The starting design is a 120-residue nanobody directed at a DUF6894 domain-containing protein from Bradyrhizobium.

Target sequence: MRTYYFDVRDGVPARDKSGLEFGSDGAAIAHSKNLAEDVRTTRPGGHPDLRIVVIDENGREVHREPVYSKTS

Starting design: QVQLVESGGGLVQAGGSLRLSCAASGFTFIIIGMGWYRQAPGKQRELVAAIISHGTTIYADFVEGRFTISRGNAKNTVYLQMNSLSVEDTAVYYCATKTLDDDYTIKRYWGQGTQVTVSS

Folding the sequences together gives this model.
Amino acid sequence: MRTYYFDVRDGVPARDKSGLEFGSDGAAIAHSKNLAEDVRTTRPGGHPDLRIVVIDENGREVHREPVYSKTS
Amino acid sequence: QVQLVESGGGLVQAGGSLRLSCAASGFTFIIIGMGWYRQAPGKQRELVAAIISHGTTIYADFVEGRFTISRGNAKNTVYLQMNSLSVEDTAVYYCATKTLDDDYTIKRYWGQGTQVTVSS
């Protein structure tokens, strides 16, 4: 199990201080996609450039998940 | 303000069962996950079980299939069904939540705790 942090970009970094534990990068990336879906569903008119950044316990960025479709 | 209201703790004989409940209110946007931690005297608080959005569950190894976390249909409620309890399960059990707030800040909140006491 490794700790991953999820940072939701709104122009000011708001780092997740507590993180969540996953067995792999892939599991953490799947979580970011689920969180993006929740944001998108709850706030469908949000900022088009909003994204969730997945950061491993060594501080390395492993993924960026767009919250909204790029087709707009 | 986010509030967590726990219930269901108490005194039970070894081998018995308890069901803990936690209801979250006052969040402004999204609950990312909910879970239960416990702390026995002289020990550090430890994860018992958690449920993350979209239904992923996490259990500590010591649970050994005895506890089940579930999410209620009621808004933002989580349950912990605790079966086959032993004296070693005696602790204060804390509900915890992680929220994504309106300003996209991620915060963790704790309930006041509920005492679970297992007598032999």

All structures and binding outcomes here are computed, not measured. Numbering runs sequentially along each chain, without an antibody scheme, and residues belong to the binder unless marked as the target's.

In CDR1, F29 and I30 rest against the target helix around V39 and T42. In CDR2, I52 meets target F22 and H31, while S53 and H54 hydrogen-bond to target D38. CDR3 lays L100, Y104 and I106 over a hydrophobic patch of target F6, V8 and L50, with salt bridges from K98 to target D16 and from D102 to target R43.

Each step mutates the parent sequence, meaning the best design so far.

## Step 1: F29Y/D102E

Is binding to the target preserved in the F29Y/D102E variant?

No, predicted binding is reduced, and the parent sequence stays. Y29 keeps target T42 but loses target V39 and R43, while E102 retains the salt bridge and backbone hydrogen bond to target R43. L47, I58 and R108 gain contacts, so the cause is unclear.

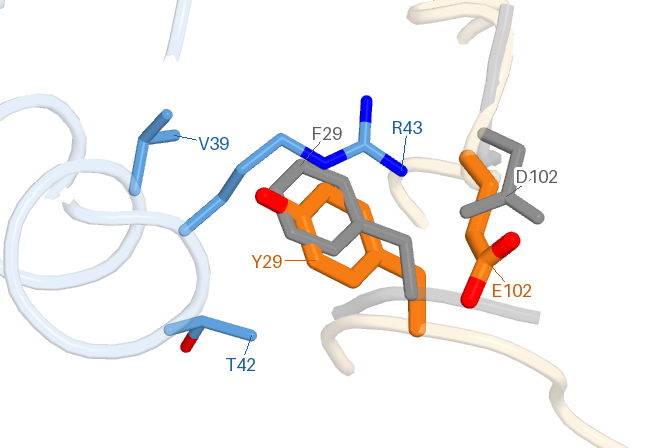
F29Y/D102E beside target V39, T42 and R43, with old side chains gray, new ones orange and target residues blue. In every panel, a dashed line is a polar contact in that particular model; the text goes by what most predictions agree on, which may be fewer bonds.

## Step 2: Y104N/R108H

Does Y104N/R108H lose or gain affinity relative to the parent sequence?

It loses much of its predicted affinity and is discarded, with no reliable pose. Y104 lies against target V8 and L50 and hydrogen-bonds to target R43, whereas R108 only grazes the target. A small, polar asparagine probably cannot cover that hydrophobic patch.

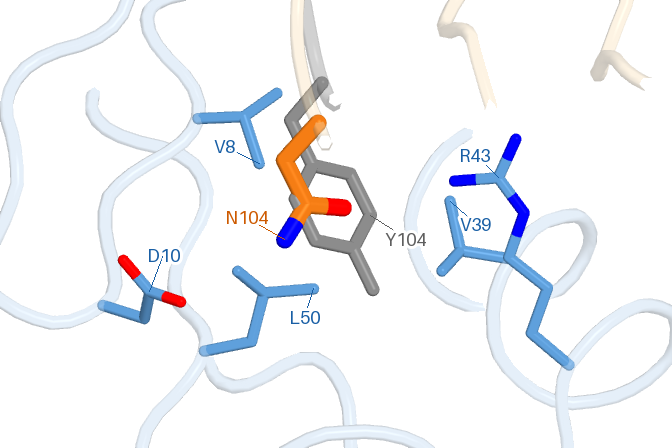
Y104N near target V8, R43 and L50.

## Step 3: I30H/I32Q

How would I30H/I32Q change the binder's engagement with the target?

It greatly weakens modelled engagement and is dropped. In the parent, I30 fits against target D38, V39 and T42, and I32 brushes target H31 and L35. Histidine may suit the I30 site poorly, but the variant cannot be placed with confidence.

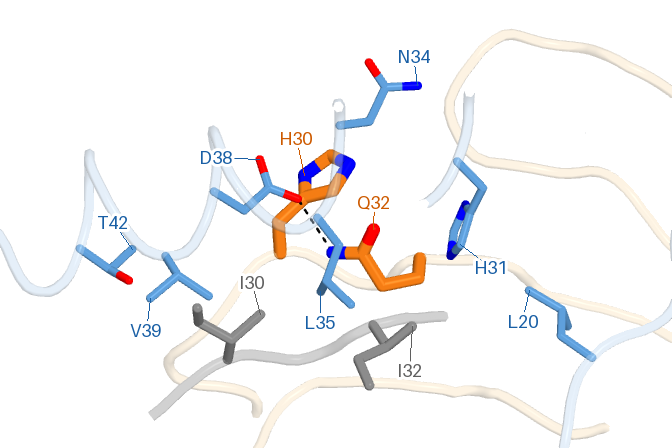
I30H/I32Q facing target H31, L35, D38 and V39.

## Step 4: F29E/R108S

If F29E/R108S went into the binder, would the complex be more or less stable?

Less stable, by prediction, so the parent stands. E29 has no lasting contact where F29 meets target V39, T42 and R43, and I30 loses target D38 and V39. A hydrogen bond from S108 to target S18 apparently cannot offset the lost packing.

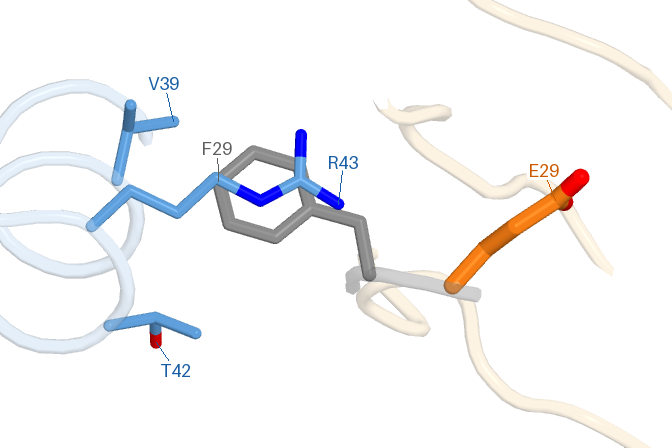
F29E near target V39, T42 and R43.

## Step 5: I32A/I52N

Does binding survive I32A/I52N intact?

No, predicted binding weakens sharply, no convincing pose emerges, and the pair is rejected. Asparagine replaces the hydrophobic side chain lying against target F22 and H31, while alanine shortens a neighbor near target L35. Together they probably remove too much nonpolar surface.

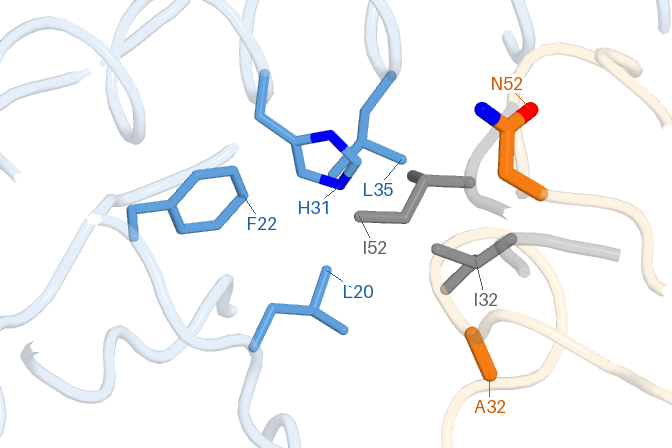
I32A/I52N beside target F22, H31 and L35.

## Step 6: H54T/Y104D

Is binding preserved in the H54T/Y104D variant?

No, computed binding is greatly reduced, with no dependable pose, and the parent remains. Threonine may be too short to reproduce the hydrogen bonds from H54 to target N34 and D38. Aspartate puts a charge where Y104 covers target V8 and L50, which is probably costly.

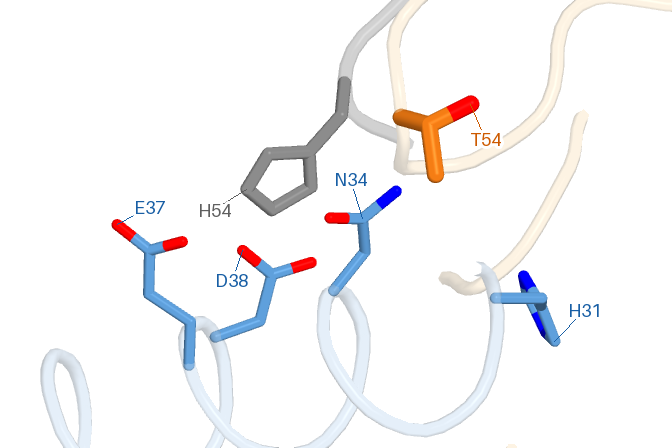
H54T, overlaid on the parent's pose, near target N34, E37 and D38.

## Step 7: D102E/I106N

Does the D102E/I106N variant lose or gain affinity?

It gains predicted affinity and becomes the parent sequence. N106 exchanges packing against target F6 for a hydrogen bond to that residue's backbone, while still touching target D16. E102 keeps its backbone hydrogen bond to target R43 but loses the salt bridge. R108 replaces K98 in bonding to the backbone of target G19. An amide at 106 plausibly suits the exposed strand backbone.

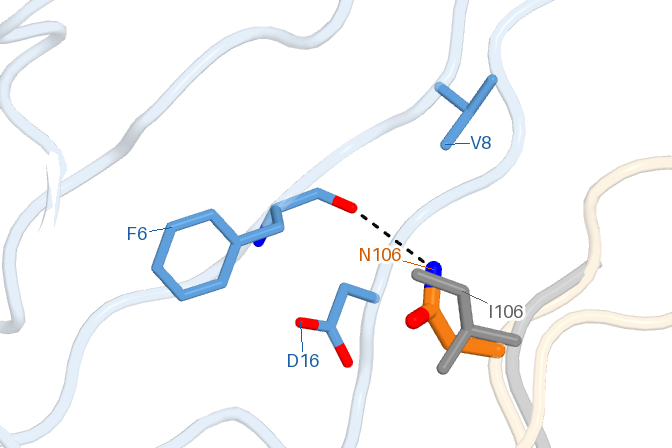
I106N beside target F6, V8 and D16.

## Step 8: I32M

How would I32M change engagement with the target?

It weakens predicted engagement severely and is not kept. I32 now rests on target L35, and this mutation alone leaves no trustworthy pose. Methionine may lose the branched side chain's fit without offering a good hydrogen bond in return.

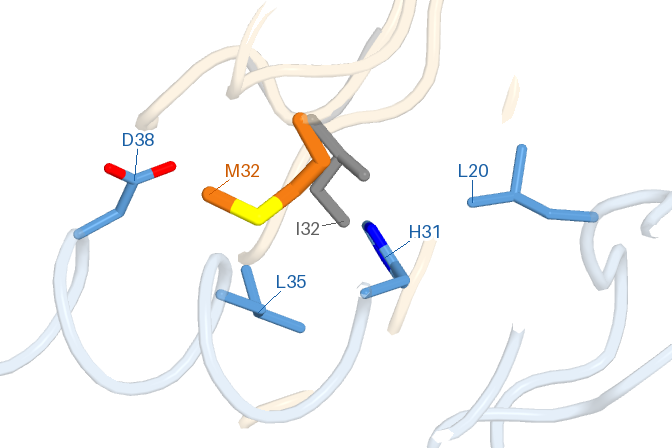
I32M, overlaid on the parent's pose, near target H31 and L35.

## Step 9: F29Y

With F29Y alone added, would the complex be more or less stable?

More stable in the model, and Y29 is carried forward. Both rings touch target T42 and R43, and S53 gains contact with target N34, which hardly explains the gain. This design differs from the unsuccessful step 1 variant only by I106N, so N106 is favored in this setting.

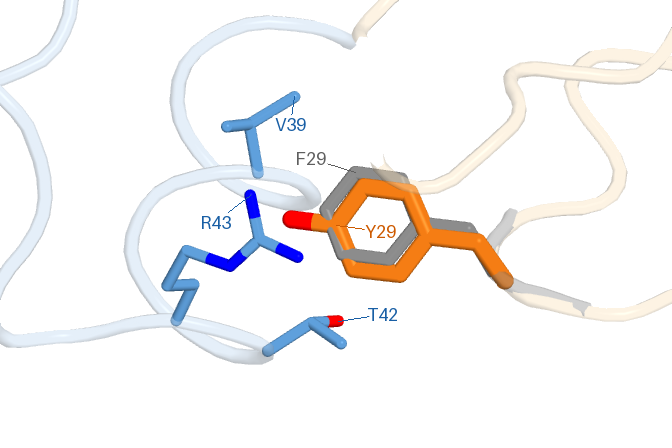
F29Y beside target V39, T42 and R43.

## Step 10: R108W

Does binding survive R108W intact?

No, it is predicted to weaken greatly, so R108 stays. Tryptophan hydrogen-bonds to target S18 instead of the backbone of target G19. Framework Y37 loses its hydrogen bond and packing with target E21, and I52 loses target H31, suggesting that the bulky ring shifts the wider interface.

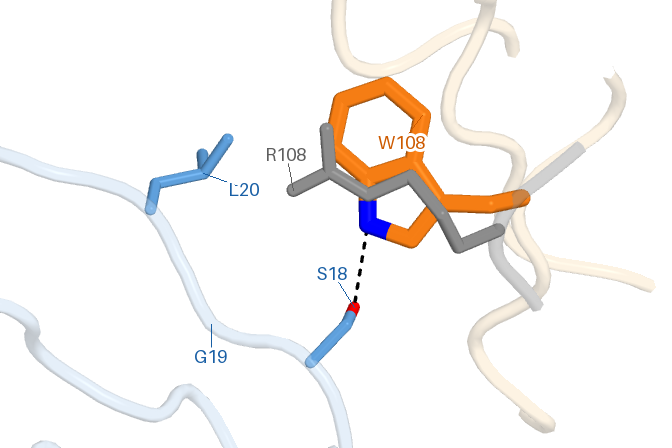
R108W near target S18, G19 and L20.

## Step 11: I32Q/H54R

Is binding preserved in the I32Q/H54R variant?

Predicted binding is preserved and improved, making this the parent sequence. Q32 keeps target L35 and adds packing and a hydrogen bond with target H31. R54 retains the bond to the backbone of target N34 and forms salt bridges with target E37 and D38, matching the helix's negative charge. Either mutation may drive the gain, which comes despite Y29 losing target R43.

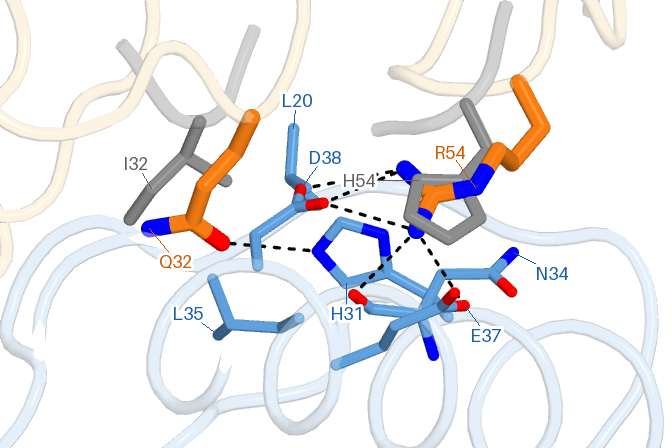
I32Q/H54R facing target H31, N34, L35, E37 and D38.

## Step 12: I30L/I58L

Does I30L/I58L lose or gain affinity relative to the parent sequence?

It loses predicted affinity heavily, lacks a credible pose and is discarded. In the parent, I30 contacts target D38 and V39, and I58 contacts target M1 and F22. Leucine is similarly hydrophobic but branches differently, so shape probably matters at one or both sites.

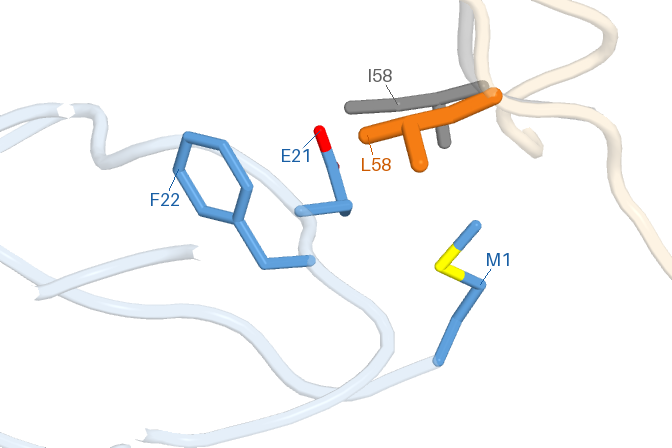
I58L, overlaid on the parent's pose, near target M1, E21 and F22.

## Step 13: I58L/K107S

How would I58L/K107S change engagement?

It weakens computed engagement, and the parent stands. L58 keeps target F22 but loses target M1, a plausible cause, since position 107 only skims target S18 either way. The milder decline suggests that I30L contributes to the loss in step 12.

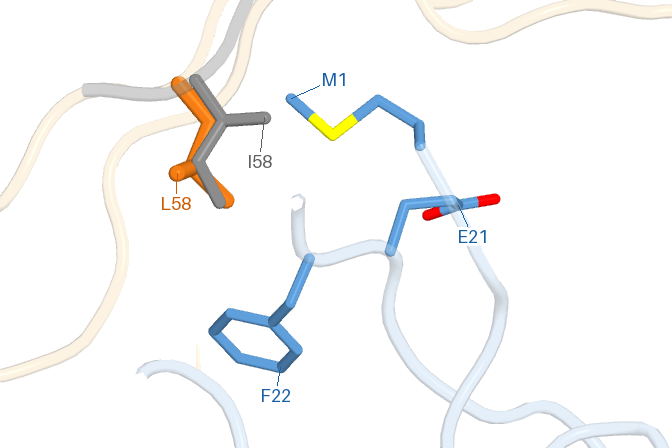
I58L beside target M1, E21 and F22.

## Step 14: Y29F/I30F

If Y29F/I30F went in, would the complex be more or less stable?

Far less stable, as modelled, and neither mutation is kept. F29 regains target R43, F30 still touches target D38 and V39, and Q32 loses its packing against target H31. These modest changes explain little, though a ring at 30 may crowd the helix.

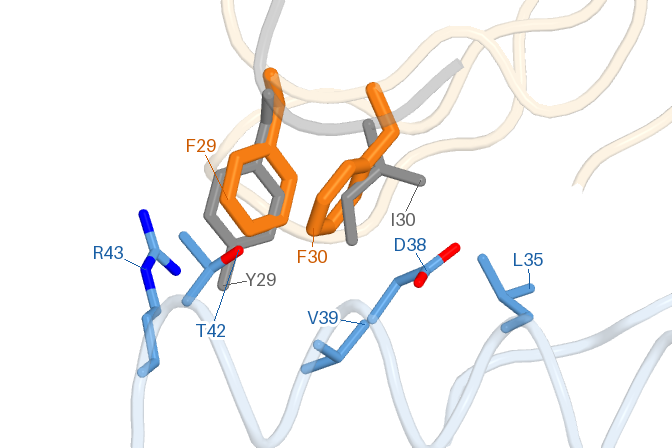
Y29F/I30F near target D38, V39, T42 and R43.

## Step 15: R54T/Y104F

Does binding survive R54T/Y104F intact?

No, it is expected to weaken, and the parent remains. T54 touches target N34 but loses the backbone hydrogen bond and the salt bridges. F104 keeps the hydrophobic contacts but cannot hydrogen-bond to target R43. These polar losses seem to outweigh a new salt bridge from R108 to target E21.

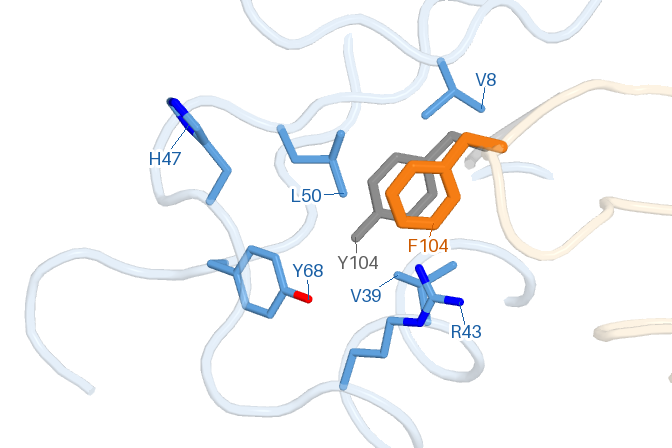
Y104F among target V8, V39, R43 and L50.

## Step 16: R54H/N106I

Is binding preserved in the R54H/N106I variant?

No, predicted binding falls steeply, leaving no reliable pose, and the pair is rejected. It removes the side chains that pair with target E37 and D38 and bond to the backbone of target F6. The starting design accommodates both H54 and I106, so their effect apparently depends on the surrounding sequence.

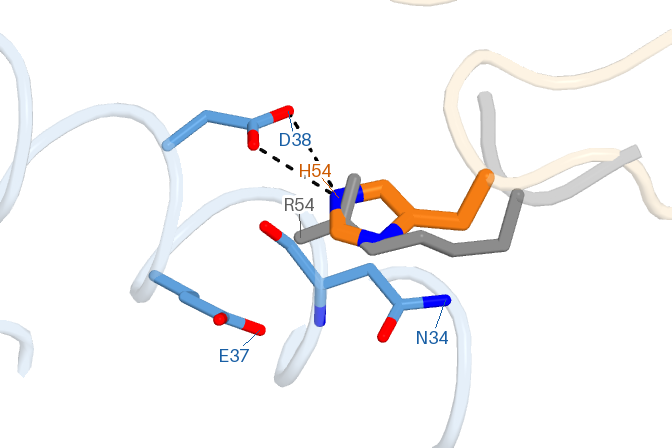
R54H beside target N34, E37 and D38.

## What the target wants

The best design comes from step 11 and carries F29Y/I32Q/H54R/D102E/I106N. It has a confidently modelled interface and is predicted to bind far better than the start.

Final design: QVQLVESGGGLVQAGGSLRLSCAASGFTYIIQGMGWYRQAPGKQRELVAAIISRGTTIYADFVEGRFTISRGNAKNTVYLQMNSLSVEDTAVYYCATKTLDEDYTNKRYWGQGTQVTVSS

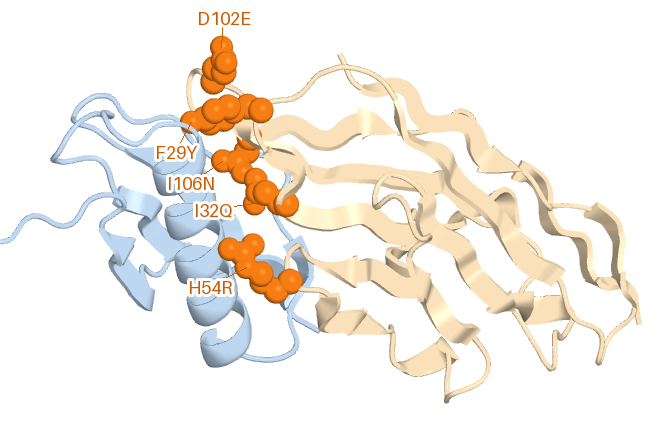
The final complex, with the target pale blue, the binder pale orange and mutated side chains as orange spheres.

Along the target helix, the predictions favor tyrosine at 29, isoleucine at 30, a glutamine at 32 that bonds to target H31, and a positive arginine at 54 facing target E37 and D38. Isoleucines at 52 and 58 cover target F22, while framework Y37 and L47 meet target E21.

In CDR3, they favor hydrophobic L100 and Y104 over target V8, with the tyrosine also bonding to target R43. Polar side chains complete the site: K98 pairs with target D16, and N106 and R108 bond to the backbone of target F6 and G19, respectively.

They disfavor methionine at 32 and tryptophan at 108. On the less direct evidence of paired mutations, they also argue against an acid at 29, threonine at 54, small polar residues at 52 or 104, and reshaping the isoleucines at 30 and 58.